# Fitting a nanobody to a Pseudomonas antitoxin

The surface this nanobody covers is made of helices, with nonpolar side chains lying among charged ones. It belongs to an antitoxin Xre/MbcA/ParS toxin-binding domain-containing protein from Pseudomonas, and the sequence used may be just one domain. The structures and the gains or losses in binding all come from computation, and none has been checked by experiment.

The target sequence: MEPTRIKAWCEQSIFSTHALIHVISISTLHRRLARGQRLTLGESDRLFRLAHVTAMAEAVFGSKQKARCWLCKPKLRFAGTPPIALLSTYLGTRLIEELLIEYADRLAF

The starting nanobody: QVQLVESGGGLVQAGGSLRLSCAASRRILVFFDFAWFRQAPGKEREFVAKINARDGSTTYGDSVKGRFTISRDKGKNTVYLQMDSLKPEDTAVYYCAAGFNYYGPLTEGNANYWGQGTQVTVSS

Here is the predicted structure of the unmutated complex.
């Protein structure tokens, strides 16, 4: 991810630094920005996964605030793990996506 | 597994009309922008029309503006392309695509899902 896109992402972020530890540390983000460095492939992939599932959650729950709350709250179905923590892996991200699609499948029908 | 299936293609005389359908296997119209692209033999794939997931706003390629209309039916989980005043140069394989991109608009390069394509042939 290019430095200008990193800056735009940081300005639009709705997550606290504590919540973001599962995706990328804020010190790493600031270091990339200060040095004009690209994100690594892993950092970029995790940020893309977060942006993706956040948008899905917003569509399901109706606001960015509700999406953030849902992603950051521990869930019994994930053994007390908040959904945002599952984004550290590809499989965890797929589980979140499938759950949000299941919600959409049921919302109007 | 998300699958997109296009239908409604065929042979039509110039000046005629066709309506293409893109049925999604899951209820994903709420999540993704949908677009139509087309590719004529020997040419690069070309943007045709897009519908925004959030507000339903539409965007058209210059060559089809005023003649084609993209629409959706969330209840049927289907996106449509109404093609009127068809010309021989509209002959192509038409592809449905769905993409999620909060970094920018849906383009050929950032689509998450593609259909198999449906042939449209406009004879003079």
């Amino acid at each position: 991810m290019e430095p200008t896109r990193i800056k735009a992402w940081c300005e639009q972020s709705i997550f606290s630094t504590h919540a973001l530890i599962h995706v990328i540390s804020i010190s790493t983000l600031h270091r990339r920005l200060a040095r004009g460095q690209r994100l690594t492939l892993g950092e970029s992939d995790r940020l893309f996964r977060l942006a993706h599932v956040t948008a899905m959650a917003e569509a399901v729950f109706g606001s960015k605030q509700k999406a953030r709350c849902w992603l950051c709250k521990p869930k019994l179905r994930f053994a007390g793990t908040p959904p945002i923590a599952l984004l550290s892996t590809y499989l965890g991200t797929r589980l979140i996506e499938e759950l949000l699609i299941e919600y959409a499948d049921r919302l109007a029908f | 597994q998300v699958q997109l299936v296009e239908s409604g293609g065929g042979l039509v005389q110039a000046g005629g009309s066709l309506r293409l359908s893109c049925a999604a296997s899951r209820r994903i119209l709420v999540f993704f922008d949908f677009a139509w692209f087309r590719q004529a033999p020997g040419k690069e794939r070309e943007f045709v029309a897009k519908i925004n997931a959030r507000d339903g706003s539409t965007t058209y390629g210059d060559s089809v503006k005023g003649r084609f209309t993209i629409s959706r039916d969330k209840g049927k989980n289907t996106v449509y392309l109404q093609m009127d005043s068809l010309k021989p140069e509209d002959t192509a394989v038409y592809y449905c695509a769905a993409g999620f991109n909060y970094y920018g608009p849906l383009t050929e390069g950032n689509a998450n899902y593609w259909g198999q394509g449906t042939q449209v042939t406009v004879s003079s």

Numbering runs sequentially along each chain, without an antibody scheme. Edits are always to the binder, and each mutant is built on and compared with the best design so far, the incumbent.

## 1. What do Arg27→Lys/Tyr102→Leu do?

Arg27→Lys/Tyr102→Leu leaves predicted binding about the same, so the starting design stays. In the CDR1 loop, lysine keeps arginine's contacts with target Ala104, Asp105 and Phe109 and adds a hydrogen bond to the backbone of target Leu107. In CDR3, Leu102 settles against target Ala51, while binder Val30 loses target Ala59.

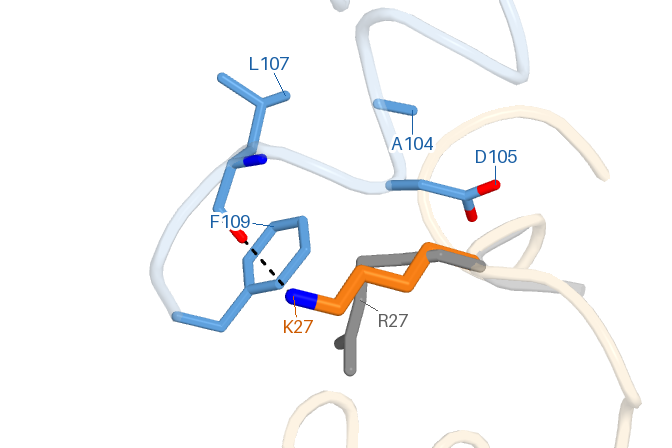
Arg27→Lys beside target Ala104, Asp105, Leu107 and Phe109, with the old side chain gray, the new one orange and the target blue. These views use one predicted model apiece and draw its polar contacts as dashes; the discussion ignores those that don't recur across predictions.

## 2. How does Phe31→Tyr fare?

Phe31→Tyr is predicted to weaken binding sharply. The original CDR1 ring nestles among target Met56, Ala59, Val60, Leu100, Ile101 and Ala104. The mutant cannot be docked reliably, perhaps because this greasy patch offers a hydroxyl neither room nor a partner.

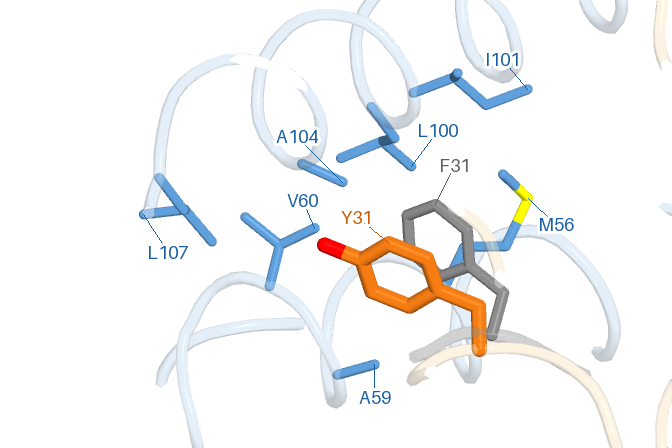
Phe31→Tyr, laid onto the incumbent's pose, among target Met56, Ala59, Val60, Leu100, Ile101 and Ala104.

## 3. What follows from Val30→Ser/Phe32→Gln/Arg54→Gly?

For Val30→Ser/Phe32→Gln/Arg54→Gly, the predicted effect is strongly negative. In the incumbent, Val30 touches target Ala59, Phe32 leans on target His52, and Arg54 in CDR2 forms a salt bridge with target Glu58. The mutant gives up nonpolar surface and a charge together, and no dependable pose emerges to show which matters.

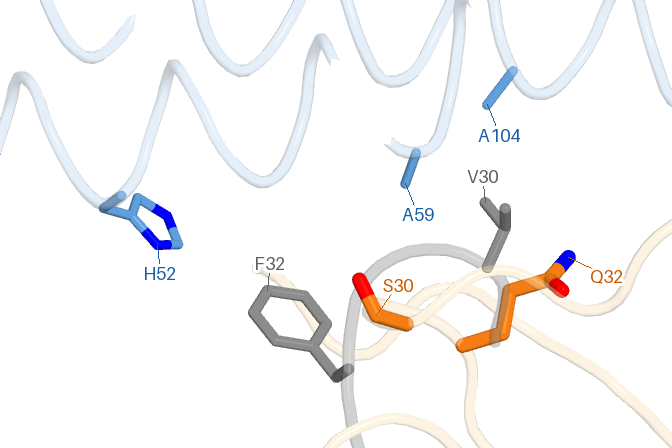
Val30→Ser and Phe32→Gln near target His52, Ala59 and Ala104.

## 4. What about Arg27→Pro/Val30→Leu/Tyr103→Met?

Arg27→Pro/Val30→Leu/Tyr103→Met is predicted to weaken binding, and its placement is uncertain. Proline restricts the backbone where Arg27 hydrogen-bonds to target Asp105, and methionine replaces the ring resting on target Phe48. Either could hurt, as could a larger residue beside target Ala59.

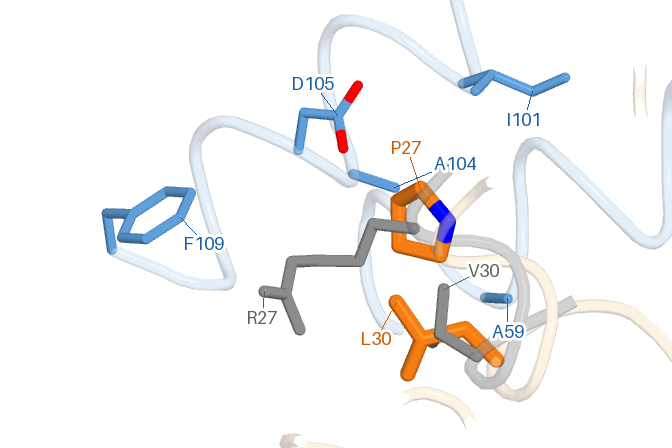
Arg27→Pro and Val30→Leu with target Ala59, Ile101, Ala104, Asp105 and Phe109.

## 5. Does Tyr102→Gln matter?

Tyr102→Gln makes little predicted difference and is not kept. Tyrosine only grazes target Ala51 and Ala55; glutamine does likewise and also brushes target Arg5. Such light contact probably leaves little to lose.

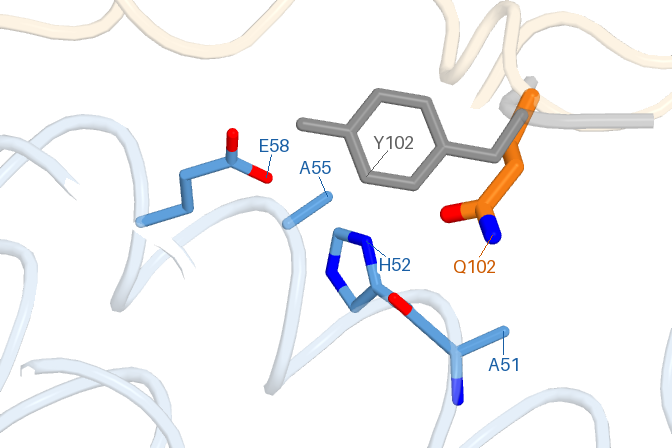
Tyr102→Gln beside target Ala51, His52, Ala55 and Glu58.

## 6. Where do Arg26→Lys/Phe32→His/Tyr102→Ile lead?

With Arg26→Lys/Phe32→His/Tyr102→Ile, the predicted effect is large and negative. The incumbent's Arg26 forms salt bridges with target Glu98 and Asp105, which lysine's compact charged tip may struggle to span. Histidine also puts a more polar ring against target His52. Lacking a trustworthy pose, both explanations remain guesses.

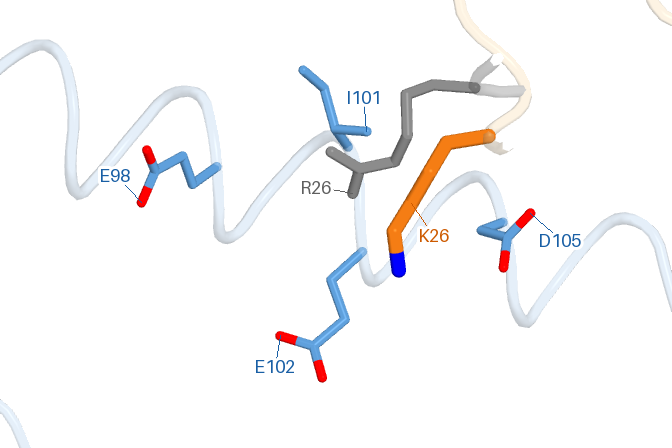
Arg26→Lys with target Glu98, Ile101, Glu102 and Asp105.

## 7. How do Arg27→Lys/Phe31→Tyr combine?

Together, Arg27→Lys/Phe31→Tyr are predicted to weaken binding greatly, and no convincing complex results. Lys27 was tolerated in the first mutant, whereas Tyr31 alone was costly, so the hydroxyl in the target's nonpolar patch is the likelier cause.

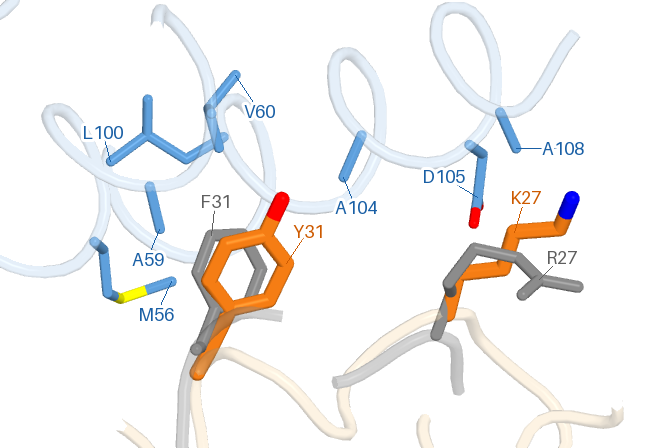
Phe31→Tyr and Arg27→Lys near target Met56, Ala59, Val60, Leu100, Ala104, Asp105 and Ala108.

## 8. What comes of Phe32→Tyr/Phe100→Ala?

Phe32→Tyr/Phe100→Ala is predicted to strengthen binding and becomes the incumbent. Tyr32 keeps the ring against target His52 and adds a hydrogen bond to target Glu97. In CDR3, Ala100 retains target His52 but gives up target Ala51 and Ala55, while binder Ile28 gains contact with target Ile101. The new bond or reduced crowding could each help.

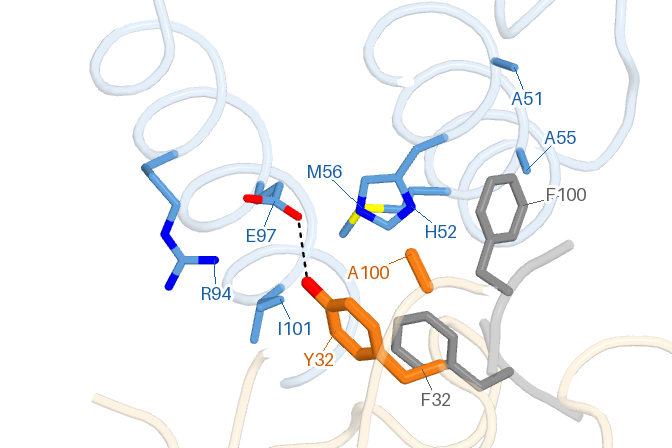
Phe100→Ala and Phe32→Tyr among target Ala51, His52, Ala55, Met56, Arg94, Glu97 and Ile101.

## 9. What happens with Arg26→Lys/Ala100→Gln?

The predicted effect of Arg26→Lys/Ala100→Gln is negative. Lysine still lies along target Ile101 and Asp105, but the salt bridges to target Glu98 and Asp105 disappear. Gln100 touches target His52 just as alanine does. The lost charge pairing is the apparent cost, though glutamine's bulk may contribute.

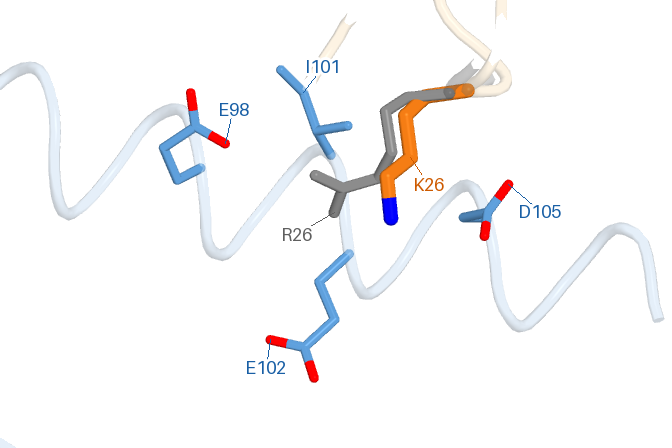
Arg26→Lys next to target Glu98, Ile101, Glu102 and Asp105.

## 10. Does Tyr102→Arg change anything?

Tyr102→Arg is roughly neutral in the prediction, and the incumbent stands. Tyrosine by now rests against target Ala51 and His52, whereas arginine merely skims target Phe48. Binder Tyr32 also loses its hydrogen bond to target Glu97, which cautions against crediting that bond too heavily.

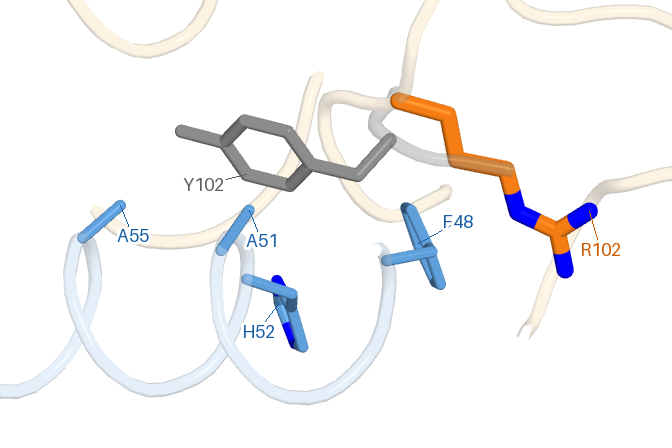
Tyr102→Arg with target Phe48, Ala51, His52 and Ala55.

## 11. How do Phe31→Leu/Tyr32→Leu fare?

Phe31→Leu/Tyr32→Leu is predicted to weaken binding. Leu31 reaches only target Ala59, Ile101 and Ala104, while Leu32 trades target His52 and Glu97 for Met56. The binder shifts, bringing its Tyr103 against target Trp9 and its Arg27 away from target Ala104. Losing both rings may unseat CDR1.

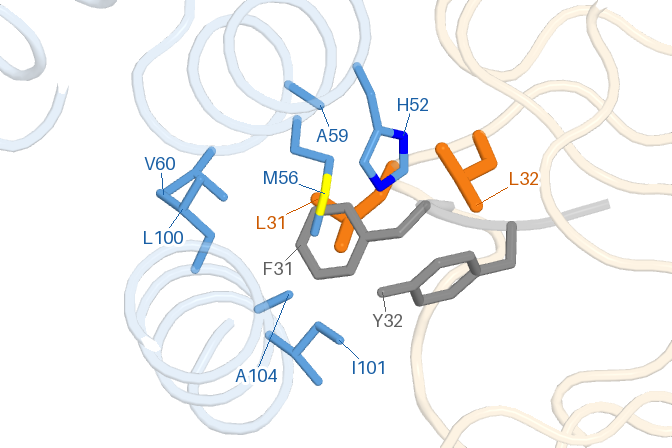
Phe31→Leu and Tyr32→Leu among target His52, Met56, Ala59, Val60, Leu100, Ile101 and Ala104.

## 12. What about Tyr32→Phe/Tyr102→Leu/Tyr113→Gln?

Tyr32→Phe/Tyr102→Leu/Tyr113→Gln has a strongly negative predicted effect, with no reliable docking. It removes the hydroxyl bonded to target Glu97, the ring beside target Ala51 and His52, and a CDR3 ring that brushes target Ile101. Phe32 and Leu102 were both tolerated earlier, so the old contacts do not readily explain so large a loss.

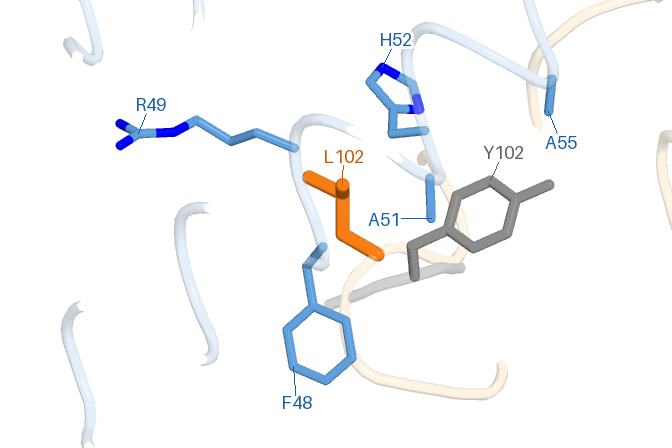
Tyr102→Leu near target Phe48, Arg49, Ala51, His52 and Ala55.

## 13. What does Phe31→Leu do alone?

By itself, Phe31→Leu has a positive predicted effect and is carried forward. Leucine keeps target Met56, Ile101 and Ala104 while releasing Ala59, Val60 and Leu100, and binder Tyr32 now also reaches target Met56. A smaller nonpolar side chain may let the loop sit more comfortably. This also points to Tyr32→Leu as the liability in mutant 11.

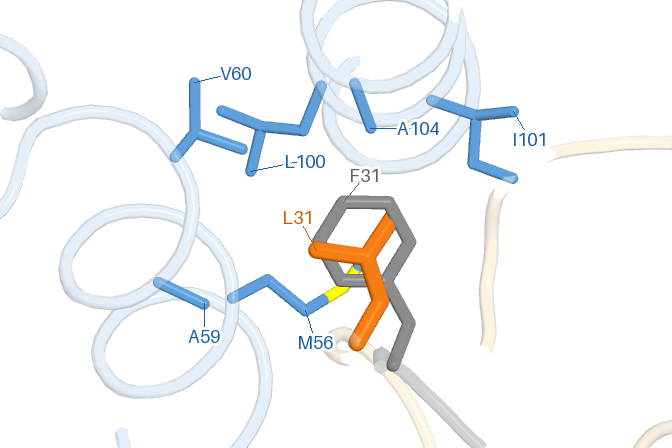
Phe31→Leu with target Met56, Ala59, Val60, Leu100, Ile101 and Ala104.

## 14. How does the target take Tyr32→Glu?

Tyr32→Glu is predicted to weaken binding substantially. Glutamate still touches target His52 and even hydrogen-bonds to it, but loses target Met56 and Glu97. It probably suffers both from lacking a ring and from bringing negative charge near that target glutamate.

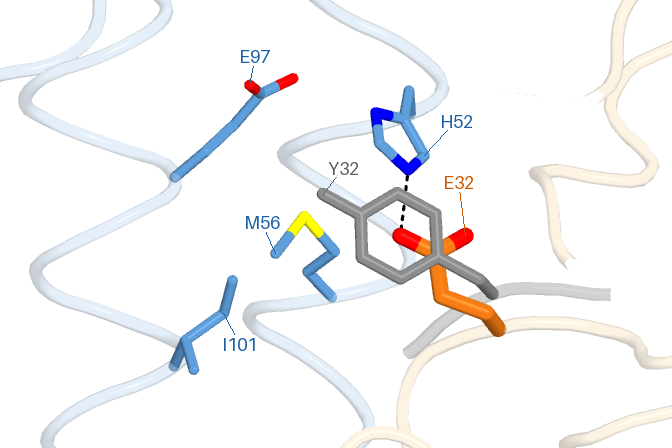
Tyr32→Glu beside target His52, Met56, Glu97 and Ile101.

## 15. Does Ala100→Ser make a difference?

Predicted binding holds about steady with Ala100→Ser, so alanine stays. Serine preserves the contact with target His52 and adds a hydrogen bond to it, which may only repay the cost of pulling the hydroxyl out of water.

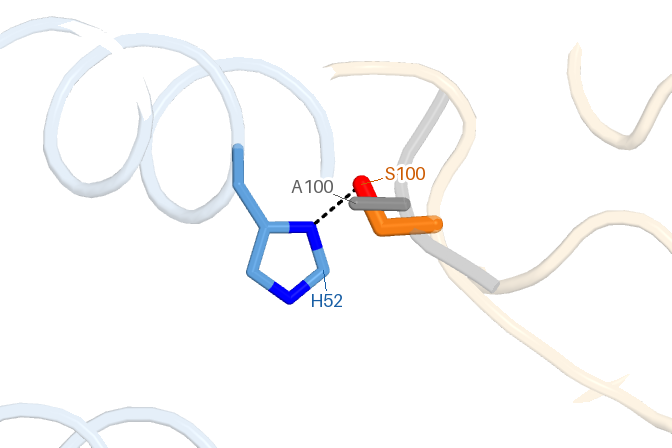
Ala100→Ser next to target His52.

## 16. What follows from Arg27→Asn/Val30→Arg/Asn112→Thr?

Arg27→Asn/Val30→Arg/Asn112→Thr is predicted to strengthen binding and takes over as incumbent. Asn27 keeps the backbone hydrogen bond to target Asp105 and adds a bond to the backbone of target Ala104, which binder Leu31 no longer touches. Arg30, like valine, only grazes target Ala59, and CDR3 position 112 moves its light touch from target Glu97 to Arg94. Asparagine's bond is a plausible contributor, but no mutant isolates it.

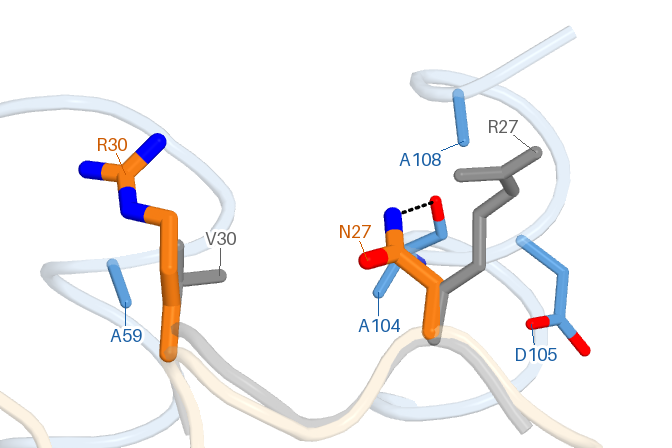
Arg27→Asn and Val30→Arg with target Ala59, Ala104, Asp105 and Ala108.

## 17. What do Ala100→Gly/Asn101→Phe/Gly104→Tyr do?

For Ala100→Gly/Asn101→Phe/Gly104→Tyr, the predicted effect is negative. Phe101 and Tyr104 meet target Ala55 and Phe48 respectively, from CDR3 positions that had no steady contact, while Gly100 nearly lets go of target His52. Moving a glycine and adding rings may strain the loop more than the new contacts repay.

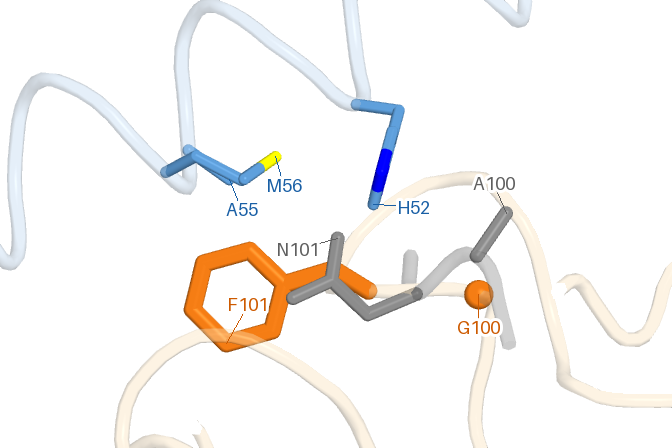
Asn101→Phe and Ala100→Gly near target His52, Ala55 and Met56.

## What does this target want?

The best design is mutant 16, carrying Arg27→Asn/Val30→Arg/Phe31→Leu/Phe32→Tyr/Phe100→Ala/Asn112→Thr. It is predicted to bind far more strongly than the start, with moderate confidence in the modelled interface.

Its sequence: QVQLVESGGGLVQAGGSLRLSCAASRNILRLYDFAWFRQAPGKEREFVAKINARDGSTTYGDSVKGRFTISRDKGKNTVYLQMDSLKPEDTAVYYCAAGANYYGPLTEGNATYWGQGTQVTVSS

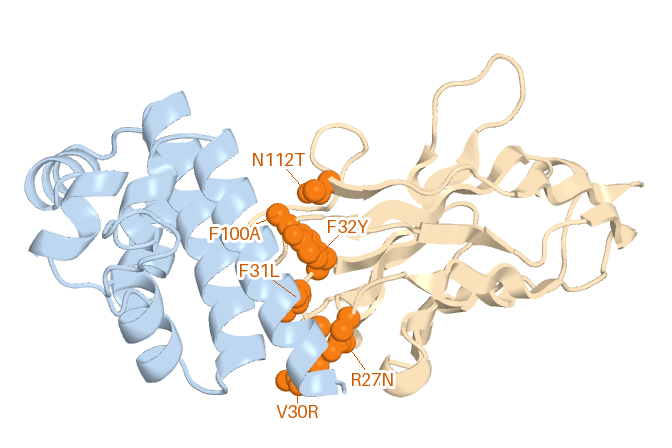
The final complex, with the target pale blue, the binder pale orange and side chains that differ from the start as orange spheres.

The predictions favor an interface carried mainly by CDR1. They favor arginine at 26 to pair with target Glu98 and Asp105, and a residue at 27 that preserves the backbone bond to Asp105, as asparagine does. Binder Ile28 and Leu31 supply nonpolar contact with target Ile101, and leucine is preferred to phenylalanine at 31. Position 32 does best with tyrosine, which spans target His52, Met56 and Glu97.

In CDR3, alanine or serine at 100 suffices against target His52, and position 102 accepts varied chemistry. Binder Tyr103 rests on target Phe48 and binder Tyr113 hydrogen-bonds to target Arg94, though neither was changed alone.

The predictions argue against tyrosine at 31 and against glutamate or leucine at 32. Less certainly, since they came with other edits, lysine at 26, proline at 27 and extra rings in CDR3 are also best avoided.